Designing a minibinder for an Acidobacteriota lipocalin

The target is a lipocalin family protein from Acidobacteriota. Its binding site combines several strands and loops with a stretch rich in tryptophan, phenylalanine, leucine and proline, and one of the loops adds arginine and lysine. The binder is a helical protein of 63 residues. Every structure and binding outcome here is computed, and none is measured in the lab.

Target sequence: MKMKNLLMTFMCLIAAGTTFANTGSTLKSGDDGKVKAVDSVDLKRYAGKWYEIARYPNRFQKKCAGNVTATYSLKDNGRINVLNECIKQNGEKMDAEGEAKIVDKRSNSKLKVRFAPGWLSWLPFVWGDYWILDLDEDYRYAVIGDPSRDYLWILSRDPKLDDAAYDGILARVKEMGFEPGRLVKTPQDQNRK

Starting binder: MSWELAQAVFDAFYGESDEKFEEKIKKEKDPKKIEKAFKEVLKENPDAEGKELQDLVIKKLDQ

Co-folded model of the target and the binder:
């Protein structure tokens, strides 16, 4: 009665399951589990100032204590001027100026950014990947990372981002294989300029 | 392309330019050799930056 019928069903399912598993692997090839940038970005709307809400710790920002901003300006030659600013622990302002280029003109969501001097721009490895992974419908927040998942930034037009939006971002980046627990909240002192 | 090497090159010019380093890189002209030198130096010296990083890369390229 009981276990005999279960064993017969089990034997049939094992054969079918093995066949489907092999076929399923083939269907999941390509960019499966990869970082995916958004389908389209209007760079005129994306330009301007962004406040950093959180980031993965990284070497570029080791000396930044807070008040971290990035300002993007469209240039006549189709490149983008990048101005990153922060405040060090001693209260002094620190900045870095760089340039971005669009590598996927269809979406505008995959860029490369250089901060090394321009005379080094011929070296491919001085350009970092800047992929816009998530972008608010009204351009109020953006999430940037790279395909290795070693870098992640959460940006907002406002120095504070509401908890519901933030939690939604964490869930979506986790689905892309990022680790939200690595994010460090960036202090933004609204009384400091 | 990873940000690790982009950061290393930026760190090499952190705060000031060293004329010896700039001359060495411009003379070399081989981007793969320069990339390899940075990778090897950072593997051996993961916290190197500024003048120290410049000097270590010059030394590696001289080999």
């Amino acid at each position: 009665m009981k276990m005999k019928n279960l064993l017969m069903t089990f034997m049939c399912l094992i054969a079918a399951g093995t066949t489907f598993a092999n076929t399923g692997s083939t269907l999941k090839s390509g960019d499966d589990g990869k970082v995916k940038a958004v389908d389209s970005v209007d760079l005129k709307r994306y330009a301007g100032k962004w406040y950093e809400i959180a980031r993965y710790p990284n070497r570029f920002q080791k000396k930044c204590a807070g008040n971290v901003t990035a300002t993007y300006s469209l240039k006549d030659n189709g490149r983008i001027n990048v101005l990153n600013e922060c405040i060090k622990q001693n209260g002094e302002k620190m900045d870095a100026e760089g340039e971005a280029k669009i590598v996927d003109k269809r979406s505008n969501s995959k860029l490369k950014v250089r901060f090394a001097p321009g005379w080094l721009s011929w070296l491919p490895f001085v350009w970092g990947d800047y992929w816009i992974l998530d972008l608010d419908e009204d351009y109020r927040y953006a999430v940037i990372g790279d395909p290795s998942r070693d870098y992640l930034w959460i940006l907002s037009r406002d120095p504070k981002l509401d908890d519901a939006a933030y939690d939604g971002i964490l869930a979506r980046v986790k689905e892309m294989g990022f680790e939200p627990g690595r994010l460090v909240k960036t202090p933004q002192d609204q009384n400091r300029k | 392309m990873s940000w690790e090497l982009a950061q290393a090159v930026f760190d090499a010019f952190y705060g000031e330019s060293d004329e010896k380093f700039e001359e060495k890189i411009k003379k070399e002209k081989d981007p793969k050799k320069i990339e390899k030198a940075f990778k090897e130096v950072l593997k051996e010296n993961p916290d190197a930056e500024g003048k120290e990083l410049q000097d270590l890369v010059i030394k590696k390229l001289d080999q």

In the starting complex, the binder's first helix runs past target R59, F60, F115 and V126. Its second helix meets target W119, and its third lies against target W122, L123 and F125. Each design is made from the template, meaning the best design so far, and compared with it. Substitutions always refer to the binder.

1. F10Y with D18E leaves predicted binding about the same. Binder F10, in the first helix, rests against target F60, A96 and F115. Tyrosine keeps both aromatic neighbors and loses A96, so the extra hydroxyl appears tolerable. Binder position 18, in a loop, has no lasting target contact with either acid. The starting binder remains the template.

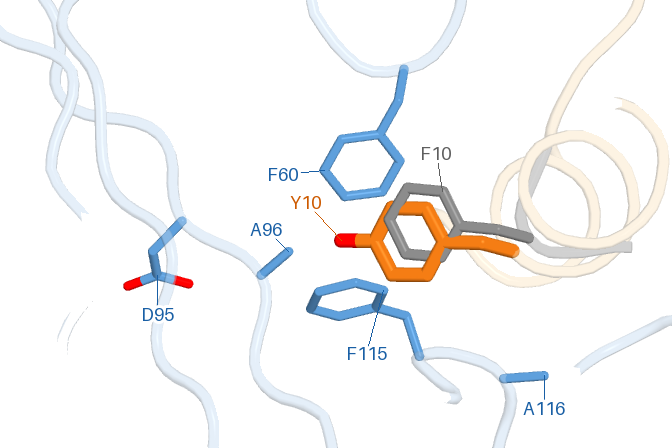
F10Y beside target F60, A96 and F115, with the old side chain in gray, the new one in orange and target residues in blue. In every panel, a dashed line is a polar contact in that particular model; the text goes by what most predictions agree on, which may be fewer bonds.

2. E22L is predicted to weaken binding and is dropped. Glutamate and leucine at this second-helix position both lie against target W119, so the contacts do not explain the loss. The position may prefer a long side chain whose charged tip can remain in water.

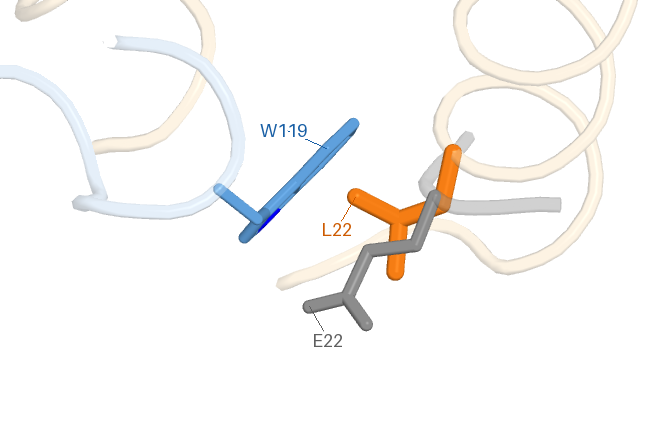
E22L next to target W119.

3. The calculation strongly disfavors W3S with K29Y. Binder W3, in the first helix, nestles among target F60, V113, F115, G128, D129 and Y151 and hydrogen bonds to the D129 backbone. Serine retains only Y151. At binder loop position 29, tyrosine settles against target W122, which lysine only grazes. Losing the large tryptophan ring is the likelier cause, although the two substitutions are not tested apart. Neither is kept.

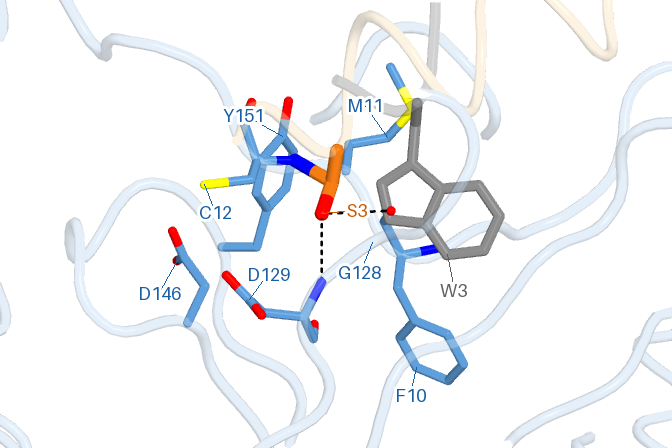
W3S with target residues including G128, D129, D146 and Y151.

4. V9D with E22G is predicted to weaken binding greatly. Binder V9, in the first helix, touches target A116, F125 and V126, whereas aspartate holds no stable contact, plausibly because a charge is costly to bury there. Glycine at binder position 22 hardly reaches target W119 and may also loosen its helix. The whole binder shifts, picking up contacts with target Y130 and P124 but losing others, including the salt bridge from binder D11 to target R59. The template stands.

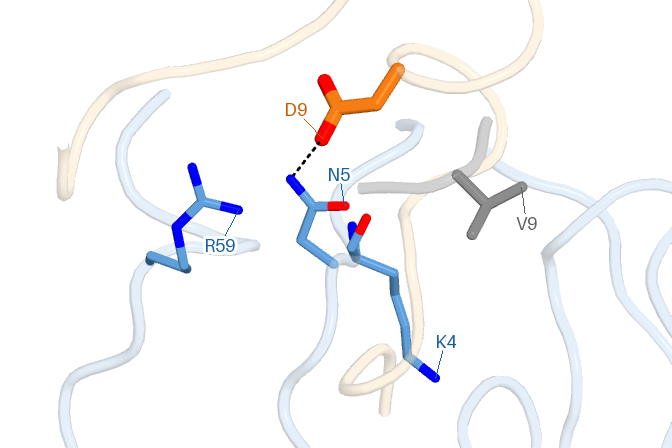
V9D with target K4, N5 and R59, the old binder overlaid on the new pose.

5. Pairing E22L with K26F is disfavored by the calculation, and both are set aside. These second-helix positions touch target W119 before and after, so the greasier side chains find no new partner. Since E22L is already disfavored alone, the effect of K26F is unclear.

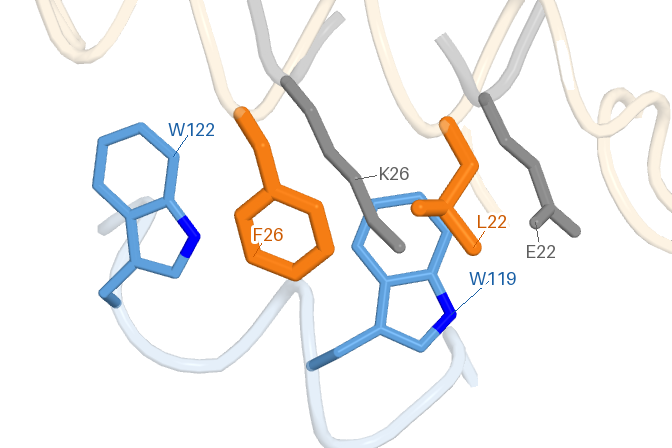
E22L and K26F near target W119 and W122.

6. M1I together with A6M weakens predicted binding. The binder's opening methionine lies on target P124 and F125, and isoleucine holds neither. In the first helix, methionine at position 6 keeps target V126 and reaches F115, but the backbone hydrogen bond between binder A6 and target F125 disappears. A small side chain may be what lets the two backbones approach. Neither substitution is carried forward.

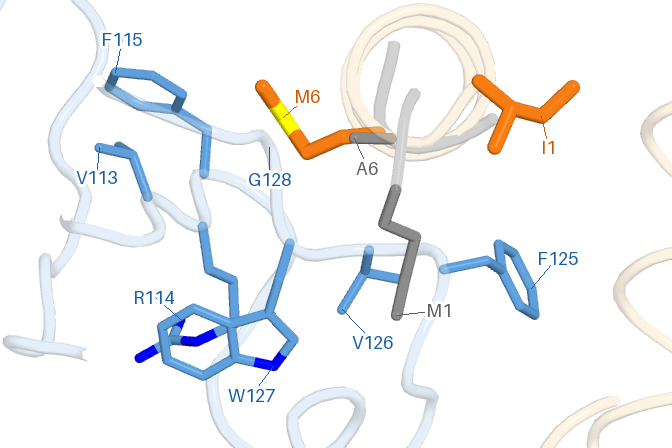
A6M and M1I with target residues including F115, F125 and V126.

7. Q7F with D18E is predicted to strengthen binding, and this design becomes the template. Binder Q7, in the first helix, touches target R59 and F60. Phenylalanine keeps both and adds N58, Y151 and W153, while binder V9 loses target A116. Binder position 18 still has no lasting contact. A ring joining the target's aromatic cluster is a plausible explanation, though Q7F is never tested alone.

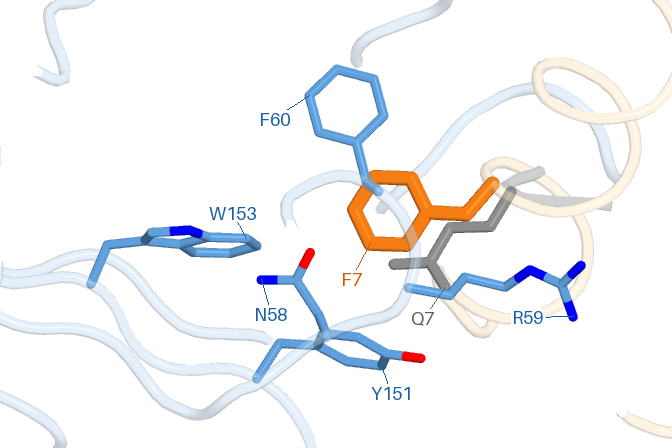
Q7F among target N58, R59, F60, Y151 and W153.

8. The calculation disfavors E4Q with F10D, so the template is unchanged. Binder position 4, in the first helix, makes a backbone hydrogen bond with target Y151 either way. Aspartate at binder position 10 keeps target F115 but gives up F60 and A96, which suggests that a short, charged group is a poor replacement for a ring on this nonpolar surface.

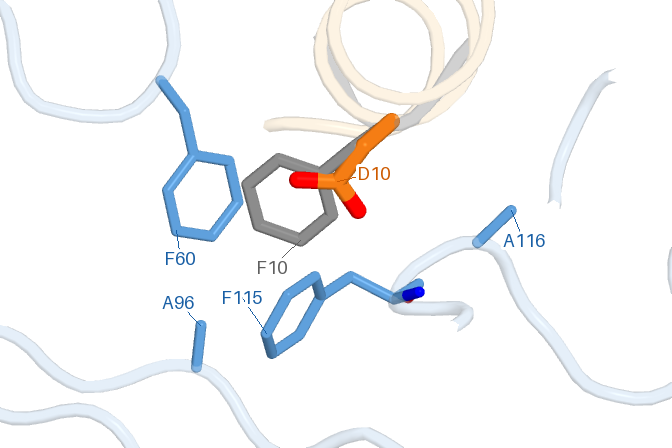
F10D beside target F60, A96, F115 and A116.

9. L5Y is predicted to weaken binding and is discarded. Both side chains reach from the first helix to target F125, and binder V9 even regains target A116. The contacts offer no clear cause, though leucine may simply fit the space better than a bulky, rigid ring.

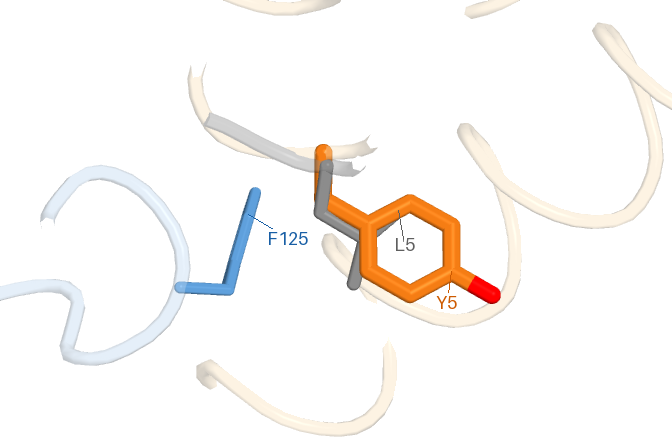
L5Y next to target F125.

10. F13L with I34L is favored by the calculation, and both enter the template. In the first helix, binder F13 touches target P117, W119 and L120, while leucine keeps only P117. In the third helix, position 34 lies against target W122, L123 and F125 with either side chain. Elsewhere, binder E49 gains a salt bridge with target K63. The leucines may let the helices seat more comfortably, but their separate contributions are unknown.

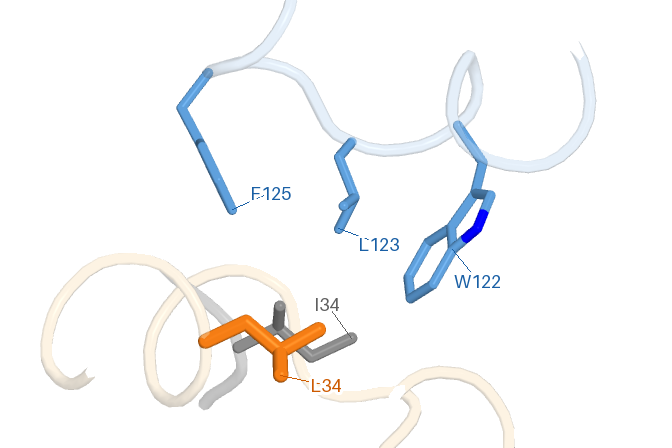
I34L against target W122, L123 and F125.

11. Predicted binding weakens with L34M and A48V, and neither is kept. Methionine meets the same target W122, L123 and F125 as leucine, and binder loop position 48 retains its backbone hydrogen bond to target R59. With the partners unchanged, the cause is uncertain. Methionine's flexibility or valine's branching could each carry a cost.

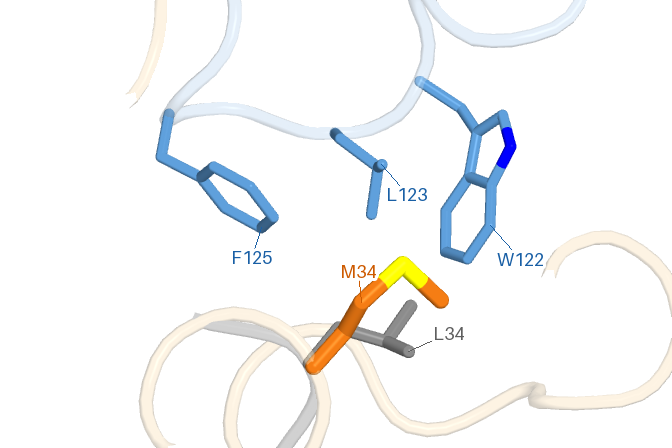
L34M against target W122, L123 and F125.

12. E16M makes no appreciable difference to predicted binding. This binder loop position has no persistent target contact as glutamate or methionine, so the added nonpolar surface seems to go unused. Binder K26 also slips off target W119. The template keeps E16.

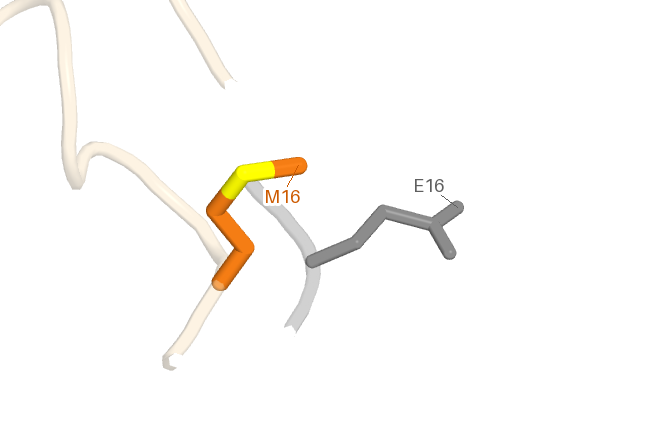
E16M, with the old binder overlaid on the new pose and no target residue near enough to draw.

13. E22K is predicted to strengthen binding and joins the template. Lysine lies against target W119 as glutamate does. Binder E18, carried along since design 7, now hydrogen bonds to that tryptophan, while binder K26 loses contact with it. Lysine can lay its carbon chain along an aromatic ring and offer a positive charge to the ring's face. That may explain why it is favored where leucine, on an earlier template, is not.

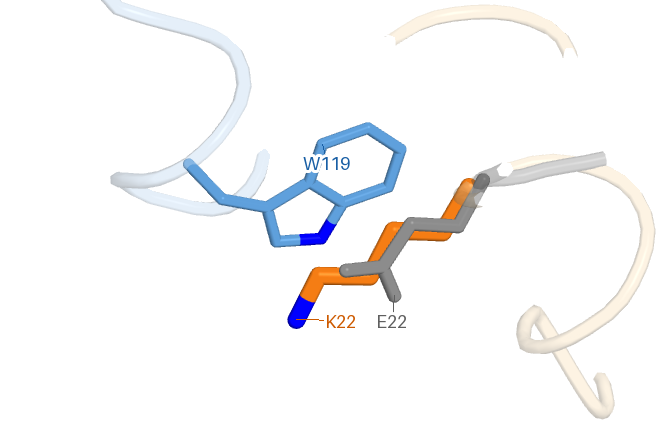
E22K next to target W119.

14. Y14F with F38Q is strongly disfavored by the calculation. In the template, binder loop residue Y14 hydrogen bonds to the backbone of target D95, and third-helix F38 rests on target F125. The substitutions remove a hydroxyl from one and an aromatic ring from the other. Either loss could matter, but this design cannot be placed reliably on the target, so its contacts are unknown. The template stays as it is.

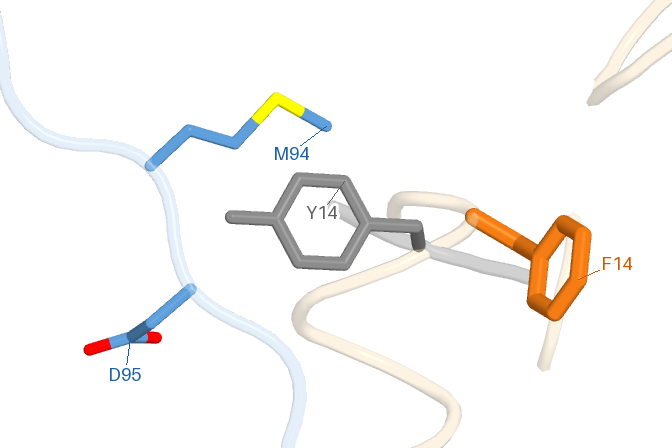
Y14F near target M94 and D95, with the variant overlaid on the earlier design's pose.

15. D11E with L42E brings a large drop in predicted binding and is set aside. Binder position 11, in the first helix, keeps its salt bridge with target R59. Third-helix L42 only brushes that arginine, while glutamate forms another bridge to it. At target W119, binder E18 loses its hydrogen bond and binder K26 returns. Crowding two acids around one arginine may cost more than the new bridge provides.

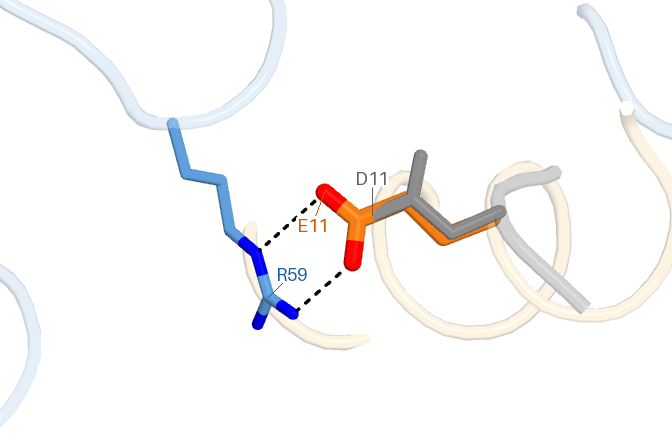
D11E beside target R59, with the old binder overlaid on the new pose.

16. F10D with E35L is predicted to weaken binding sharply, and neither is kept. Aspartate again loses target F60 and A96, while third-helix position 35 touches target F125 with either side chain. Binder F7 and Y14 pick up target M8 and L6, respectively, and at target W119 the binder regains its K26 contact but loses the E18 hydrogen bond. Both designs containing F10D are disfavored, which points to the missing ring without isolating it.

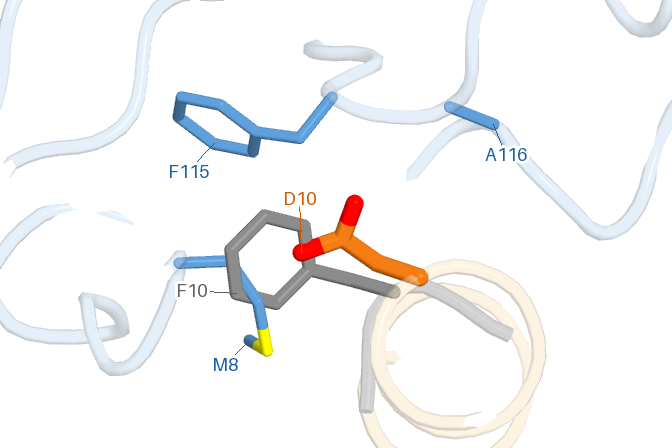
F10D with target M8, F115 and A116, the old binder overlaid on the new pose.

The best design overall is design 13, which carries Q7F, F13L, D18E, E22K and I34L. The calculation favors it by a wide margin over the start and models its interface with confidence.

Final binder: MSWELAFAVFDALYGESEEKFKEKIKKEKDPKKLEKAFKEVLKENPDAEGKELQDLVIKKLDQ

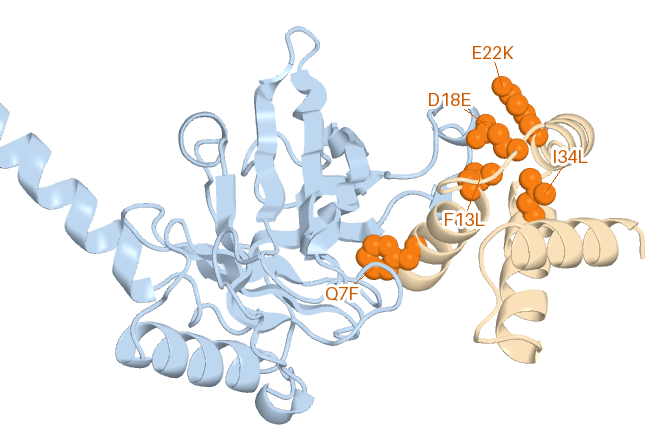
The whole final complex, with the target in pale blue, the binder in pale orange and side chains that differ from the start as orange spheres.

For this target, the predictions favor a first helix with aromatic side chains at binder positions 3, 7 and 10, facing the surface formed by target F60, F115, Y151 and W153. Alongside them, the favored binder has a small A6 and aliphatic L5 and V9 against target F125 and V126, with L13 on target P117. Its third helix covers target W122, L123 and F125 with L34, helped at F125 by binder F38. Beside target W119, lysine is the preferred residue tried at binder position 22, with a hydrogen bond from binder E18 nearby. Other polar links run from binder D11 to target R59, binder D47 to target K62, and binder Y14 to the backbone of target D95.

The predictions argue directly against tyrosine at binder position 5 and leucine at 22. With less certainty, because the substitutions come in pairs, they also argue against shrinking binder W3, enlarging A6, putting aspartate at 9 or 10, replacing Y14 and F38 together, and crowding acids around target R59. They appear to reward a side chain's fit more than extra bulk, greasiness or salt bridges.